# Designing a minibinder for a Knr4/Smi1-like protein

The binder covers a surface of loops and strands on its target, a Knr4/Smi1-like domain-containing protein from Gammaproteobacteria. This surface mixes acidic side chains and a few basic ones with a nonpolar patch of valine, proline and phenylalanine.

Target sequence: MKYKYVARVNIEDVHGIEKHFNVILPDDYKTVLPVLNRGKPSKDQLDISNRLECVVDYFINLSLVIQISKDINQENFIAVASDPFGNYYGYLKESNHISPIYFWDHEVNKFTKCSNSFSDFIKLLY

Starting design, a 94-residue minibinder: SREEAFEKAIAKFKYYLKRRAKRHGVSEKKFEKYWKLIEKFLERQFEKSLEKVDDPDDLKAIKKALRKLYRYYRKILAALKAKNYAKLRRLLRQ

Structure prediction before any mutation:
Amino acid sequence: MKYKYVARVNIEDVHGIEKHFNVILPDDYKTVLPVLNRGKPSKDQLDISNRLECVVDYFINLSLVIQISKDINQENFIAVASDPFGNYYGYLKESNHISPIYFWDHEVNKFTKCSNSFSDFIKLLY
Amino acid sequence: SREEAFEKAIAKFKYYLKRRAKRHGVSEKKFEKYWKLIEKFLERQFEKSLEKVDDPDDLKAIKKALRKLYRYYRKILAALKAKNYAKLRRLLRQ
């Protein structure tokens, strides 16, 4: 997997996200941020349970995560990637354990589980 | 401007749709033929979405109208993958 256009990670953005959502971001996501923050993946397709050939456009720049939650009116959603069509992939806060990645469909305002972790999400890309 | 925003969104729409259609055996010549119809359809839907808003030059309204266009991406791609051009033409007449 290669990533283009990766932006520098500011640790203050990580702390700001954790404080805002009152969570601890999973380590498998935090450890890879330096190589994929705002990055465009070379493998950009995945299949989820009810939707084939989903697309990843960019991984989310950490500086935008809180604003995205507000813009889409989903206060418990922590976006990690976007598609080119106004949808997002991310964590959904349901407890202090946030590990599964969900797909948010902006048209119907529904979540579909993609994977059990961010590491597994990356492994689904082809 | 409204027109610039539409052009940028349509370019992105075309980029991903063309790549996926090519992956499923649609020739570039065939794709470009139907792209003329797809673009006109998307422009009509964009204008329809803006007819119902108080300020059609408001950036939030424009962004919302553009996001609605992406609802058609999967339908158009499915018709192209199946090479069901009759179904595609029926969709694009709306």

All structures and outcomes here come from computer prediction, and none from experiment. Every substitution is made in the binder, and each variant is compared with the parent sequence, the best design so far.

## Variant 1

Problem: Would changing lysine 12 and tyrosine 16 to asparagine hurt the binder's grip?

Solution: Yes, predicted binding weakens, so the parent stays. On the binder's first helix, Lys12 forms a salt bridge with target Asp57 and touches Pro84. Binder Tyr16 hydrogen-bonds to target Lys40 and Asp57 and rests against Val55 and Pro84. The variant cannot be placed reliably, but short, neutral asparagines probably replace neither the charge nor the ring.

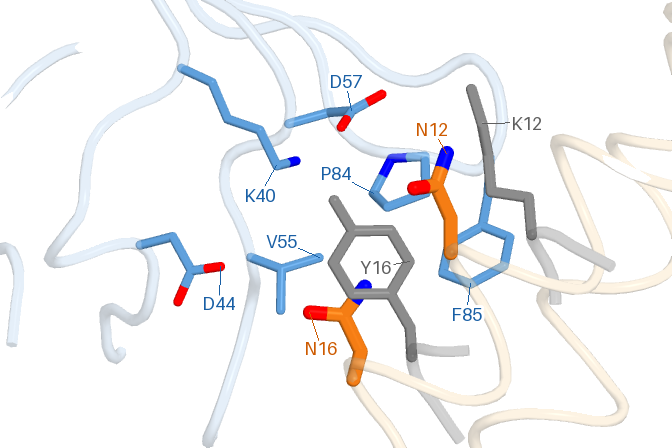
Lysine 12 and tyrosine 16 to asparagine near target Lys40, Val55, Asp57 and Pro84, with old side chains gray, new ones orange and target residues blue. Dashes in these pictures mark polar contacts in a single prediction; the text goes by what most predictions agree on, which may be fewer bonds.

## Variant 2

Problem: Judge tyrosine 70 to lysine with arginine 71 to alanine: does binding drop?

Solution: Yes, it drops in the prediction, and neither is kept. On the binder's third helix, Tyr70 lies against target Phe85, while binder Arg71 only grazes target Glu107. The new contacts are uncertain, though lost aromatic packing is a plausible cost.

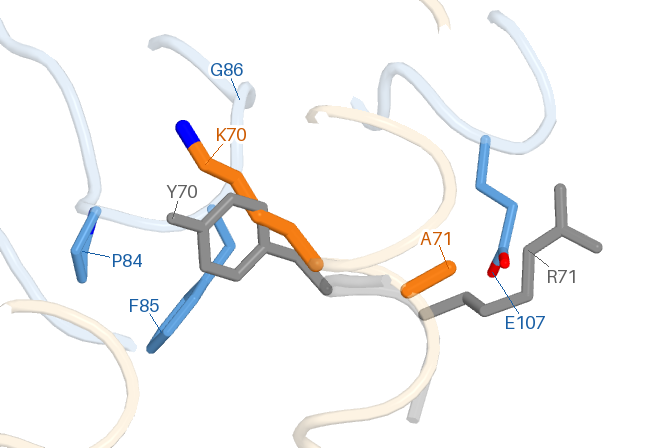
Tyrosine 70 to lysine and arginine 71 to alanine, near target Phe85 and Glu107.

## Variant 3

Problem: If arginine 19 to methionine and tyrosine 73 to histidine were adopted, would they be worth keeping?

Solution: No, computed binding declines. Binder Arg19 pairs with target Asp44, and binder Tyr73 leans on target Phe85. No dependable structure emerges, but methionine cannot form a salt bridge, and histidine offers a smaller, more polar ring.

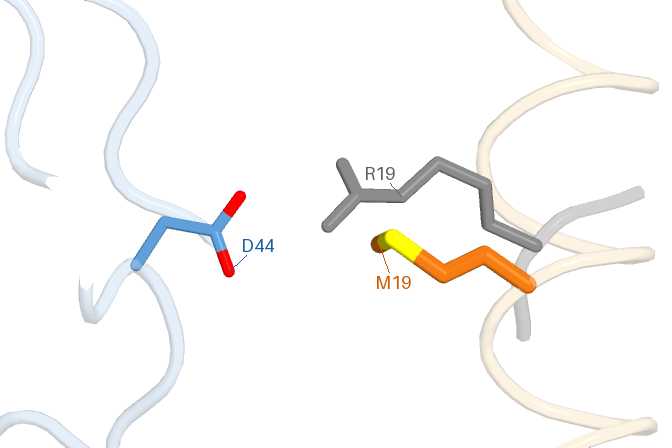
Arginine 19 to methionine, beside target Asp44.

## Variant 4

Problem: Does leucine 77 to lysine, with lysine 81 to arginine, weaken binding?

Solution: No, modelled binding strengthens, and both enter the parent sequence. Where binder Leu77 only brushes target Glu53, lysine lies against it and hydrogen-bonds to the target backbone at Leu52 and Glu53. Its amine plausibly suits backbone oxygens that leucine cannot bond with. Binder position 81 trades a salt bridge with target Glu53 for packing against Leu52. Contacts also shift elsewhere, with binder Tyr16 reaching target Phe85 and binder Lys12 losing its bridge to target Asp57.

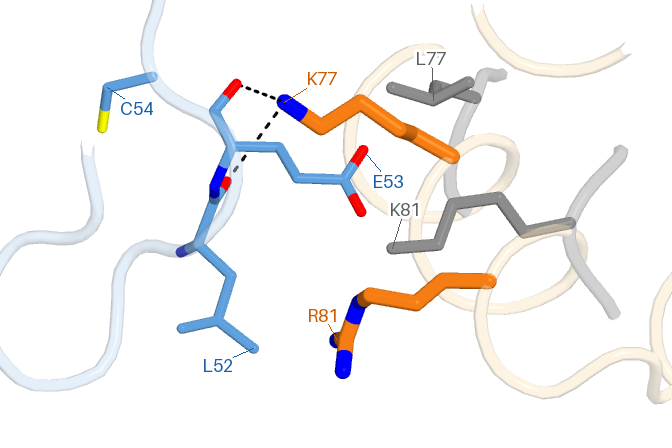
Leucine 77 to lysine and lysine 81 to arginine, near target Leu52 and Glu53.

## Variant 5

Problem: With arginine 67 to isoleucine and arginine 74 to lysine, is the binder stronger or weaker?

Solution: Weaker, by prediction, so the parent stands. Binder Arg67 touches target Glu107, and binder Arg74 sits against target Arg51 despite their like charges. Lysine keeps that repulsion while isoleucine removes a charge near an acid, but without a trustworthy pose the cause remains open.

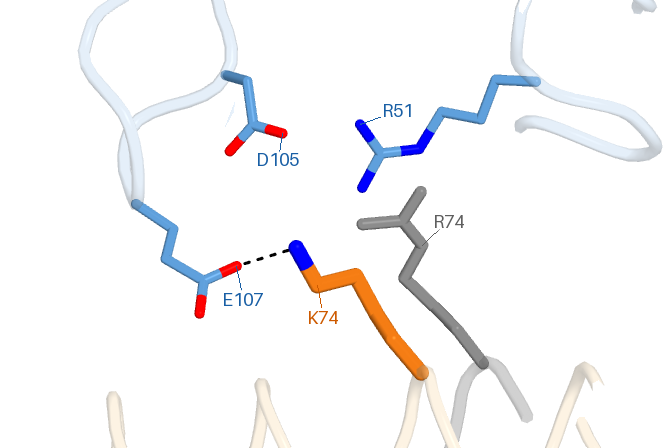
Arginine 74 to lysine, near target Arg51, Asp105 and Glu107.

## Variant 6

Problem: Consider tyrosine 16 to lysine with arginine 23 to leucine. Is it worth it?

Solution: Probably not; binding is predicted to fall sharply, and the pair is dropped. Binder Tyr16 covers target Val55, Pro84 and Phe85, and binder Arg23 hydrogen-bonds to target Gln45. The variant's placement is unresolved, but lysine would bring charge to a nonpolar patch, and leucine cannot make that hydrogen bond.

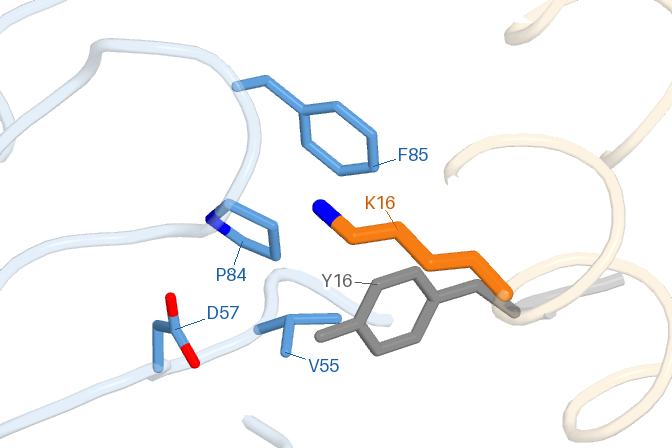
Tyrosine 16 to lysine, laid onto the parent's pose near target Val55, Pro84 and Phe85.

## Variant 7

Problem: Would arginine 74 to tryptophan and arginine 81 to leucine hurt the binder's grip?

Solution: Yes, predicted binding weakens greatly, and the parent is retained. These arginines meet target Arg51 and Leu52, respectively. Hydrophobic replacements may suit the charged surroundings poorly, though no reliable complex shows how they sit.

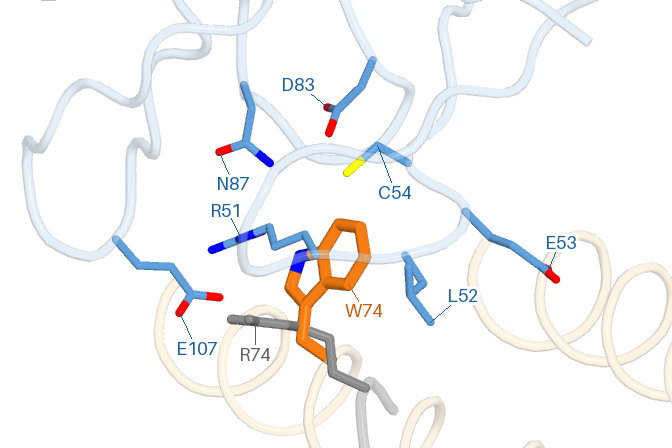
Arginine 74 to tryptophan, near target Arg51, Leu52 and Glu107.

## Variant 8

Problem: Judge tyrosine 73 to phenylalanine with lysine 77 to methionine: does binding drop?

Solution: Yes, computed binding drops, so neither carries forward. The new geometry is uncertain. Phenylalanine keeps the ring that meets target Phe85, losing only a hydroxyl, whereas methionine cannot reproduce lysine's hydrogen bonds to the target backbone. The latter seems the likelier cost, but it is not tested alone.

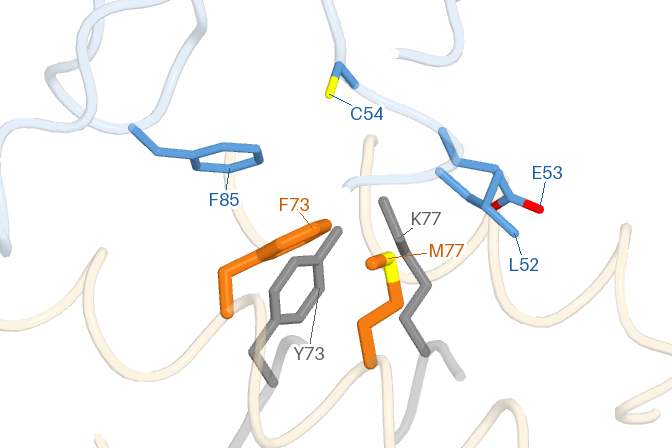
Lysine 77 to methionine and tyrosine 73 to phenylalanine, near target Leu52, Glu53 and Phe85.

## Variant 9

Problem: Would tyrosine 70 to arginine and arginine 81 to tryptophan be worth keeping?

Solution: No, modelled binding declines steeply, leaving no credible pose. In the parent, binder Tyr70 hydrogen-bonds to target Arg51 and touches Phe85, while binder Arg81 rests on target Leu52. The new arginine may repel target Arg51, and tryptophan may be too bulky.

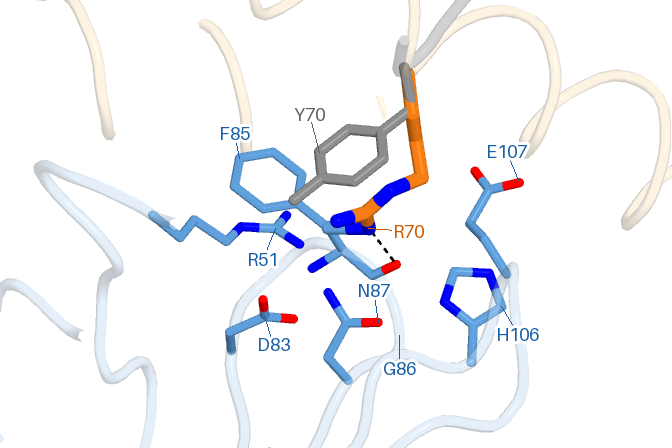
Tyrosine 70 to arginine, near target Arg51, Phe85 and Asn87.

## Variant 10

Problem: Does arginine 74 to leucine, with lysine 77 to isoleucine, weaken binding?

Solution: Yes, it is predicted to, and the parent stays. Leucine removes the like charge beside target Arg51, but isoleucine cannot hydrogen-bond to the backbone of target Leu52 and Glu53. Any relief from repulsion appears insufficient, although the new contacts are unknown.

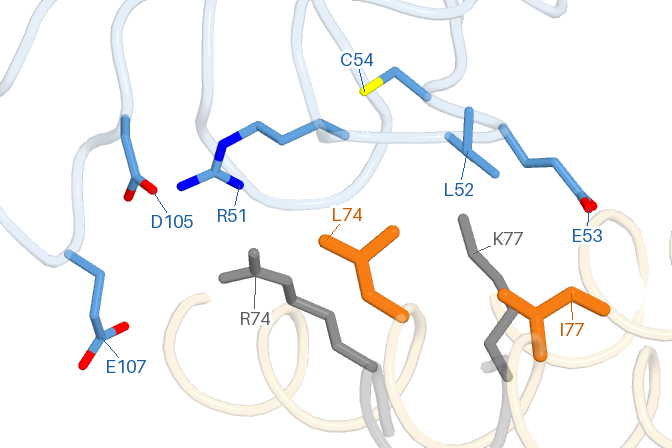
Arginine 74 to leucine and lysine 77 to isoleucine, near target Arg51, Leu52 and Glu53.

## Variant 11

Problem: Would tyrosine 16 to methionine and tyrosine 73 to isoleucine give a stronger or weaker binder?

Solution: Much weaker in the prediction, so both are set aside. Both tyrosines touch target Phe85, and binder Tyr16 also covers target Val55 and Pro84. The variant has no settled placement, but its nonpolar replacements suggest that hydrophobicity alone cannot stand in for these rings.

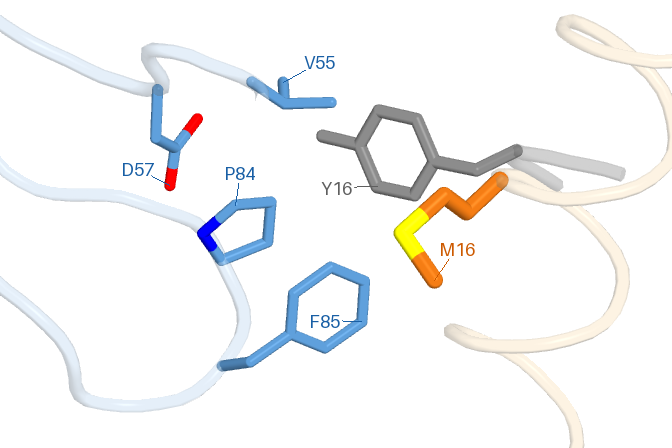
Tyrosine 16 to methionine, laid onto the parent's pose near target Val55, Pro84 and Phe85.

## Variant 12

Problem: Consider tyrosine 70 to tryptophan with arginine 74 to glutamate. Is it worthwhile?

Solution: Probably not; a large loss is predicted, and the parent remains. Glutamate might pair with target Arg51, but target Asp105 and Glu107 lie nearby and could repel it. Tryptophan may also disturb tyrosine's fit against target Arg51 and Phe85. The modelled complex is too uncertain to decide between these explanations.

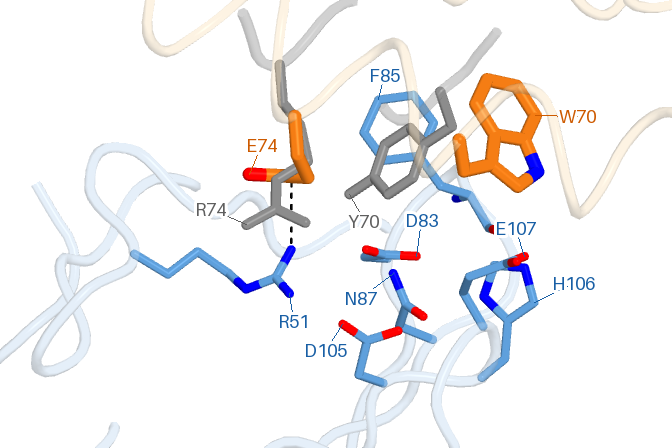
Tyrosine 70 to tryptophan and arginine 74 to glutamate, near target Arg51, Phe85, Asp105 and Glu107.

## Variant 13

Problem: Would alanine 9 to leucine and arginine 20 to valine hurt the binder's grip?

Solution: No, predicted binding improves greatly, and this becomes the parent sequence. The direct contacts do not explain it: binder position 9 has no steady target contact before or after, and valine gives up arginine's salt bridge with target Glu53, scarcely reaching that residue. However, binder Arg23 now bridges to target Glu53, and binder Tyr70 gains packing against target Asn87. The pair may help neighboring side chains settle better.

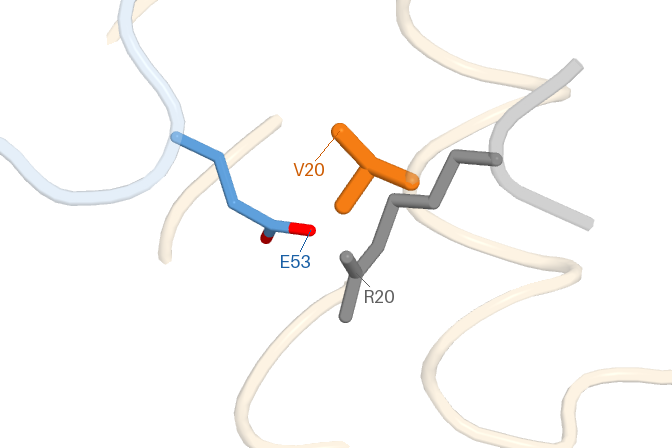
Arginine 20 to valine, beside target Glu53.

## Variant 14

Problem: Judge valine 20 to leucine with arginine 74 to asparagine: does binding drop?

Solution: Yes, computed binding drops sharply, and neither is kept. In this parent, binder Arg74 forms a salt bridge with target Asp105 while lying against Arg51. Asparagine loses the bridge and hardly reaches target Arg51, and binder Tyr70 loses its packing against target Asn87. These losses seem to outweigh new packing by binder Leu20 and His24 against target Glu53.

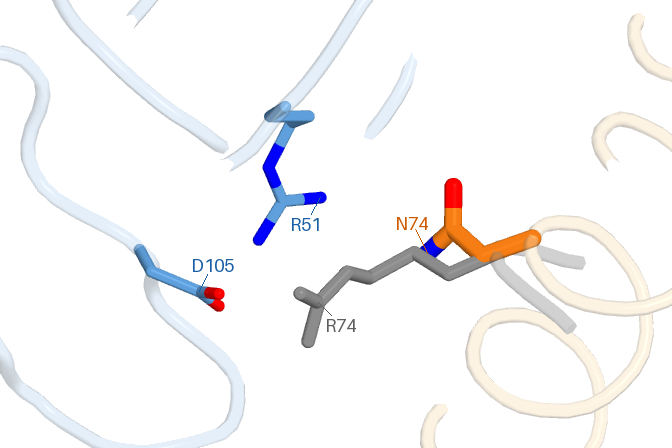
Arginine 74 to asparagine, near target Arg51 and Asp105.

## Variant 15

Problem: If valine 20 to isoleucine and tyrosine 70 to phenylalanine were adopted, should they stay?

Solution: No, predicted binding declines. Isoleucine, like valine, only skims target Glu53. Phenylalanine still meets target Phe85 and His106, but loses the hydrogen bonds to target Arg51 and Asn87 and the packing against Asn87. The missing hydroxyl is the likely cost, even though binder Arg74 gains a salt bridge with target Glu107.

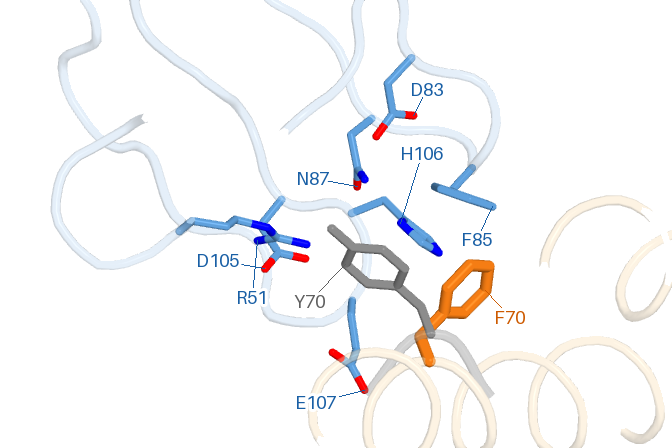
Tyrosine 70 to phenylalanine, near target Arg51, Phe85, Asn87 and His106.

## Variant 16

Problem: Does phenylalanine 13 to isoleucine, with arginine 19 to lysine, weaken binding?

Solution: No, modelled binding strengthens, and both join the parent sequence. Isoleucine preserves contact with target Phe85, while lysine keeps the salt bridge to target Asp44 and adds packing against Gln45. Binder Leu9 now reaches target Pro84 and Phe85, perhaps because the smaller isoleucine makes room. The gains apparently outweigh losses elsewhere, including the hydrogen bond from binder Tyr70 to target Asn87.

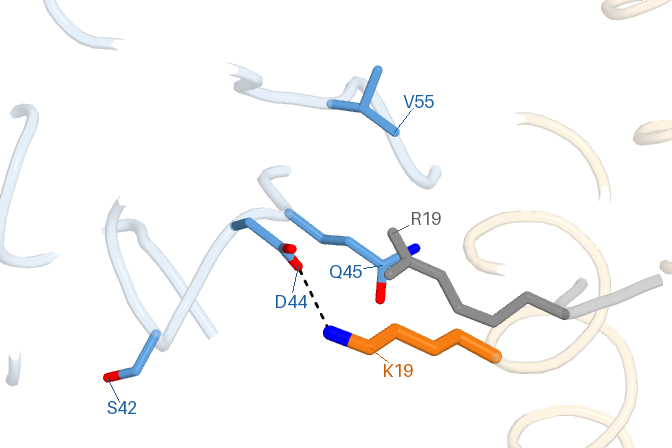
Arginine 19 to lysine, near target Asp44 and Gln45.

## Variant 17

Problem: If arginine 67 and arginine 71 both change to lysine, is the binder stronger or weaker?

Solution: Neither; predicted binding is comparable, and the parent stays. Binder position 67 still touches target Gly86 and His106, with a backbone hydrogen bond to the latter. Binder position 71 keeps its backbone hydrogen bond to target Glu107. Such bonds plausibly survive an exchange between long, positive side chains.

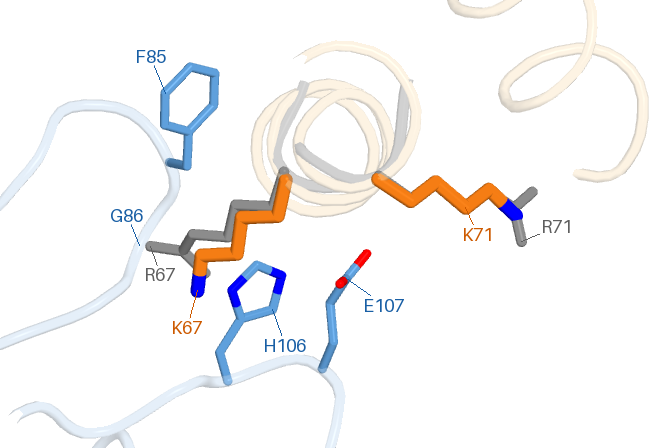
Arginine 67 and arginine 71 to lysine, near target Gly86, His106 and Glu107.

## What the target wants

The best design is variant 16, predicted to bind far better than the start. It carries alanine 9 to leucine, phenylalanine 13 to isoleucine, arginine 19 to lysine, arginine 20 to valine, leucine 77 to lysine and lysine 81 to arginine, and its interface is modelled with confidence.

Final sequence: SREEAFEKLIAKIKYYLKKVAKRHGVSEKKFEKYWKLIEKFLERQFEKSLEKVDDPDDLKAIKKALRKLYRYYRKIKAALRAKNYAKLRRLLRQ

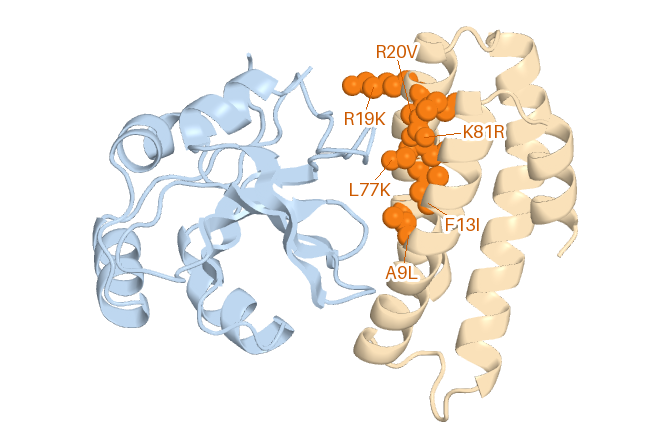
The final complex, with the target pale blue, the binder pale orange and side chains that differ from the start as orange spheres.

Because substitutions come in pairs, preferences at single positions are inferences. The predictions favor covering the target's Val55, Pro84 and Phe85 patch with tyrosines at binder positions 16, 70 and 73, supported by aliphatic side chains at 9 and 13. Binder Tyr70 also offers its hydroxyl to target Arg51.

Around that patch, they favor positive side chains: binder Lys12 for target Asp57, binder Lys19 for target Asp44, and binder Arg23 and Arg81 for target Glu53. Binder Lys77 suits the target backbone at Leu52 and Glu53, and binder Arg74 suits target Asp105 or Glu107 despite the neighboring like charge. More charge is not always preferred, since valine serves well at binder position 20. Binder positions 67 and 71 accept lysine or arginine.

The predictions argue against replacing those tyrosines, exchanging binder Arg74, or putting nonpolar side chains at binder positions 19, 23, 77 and 81.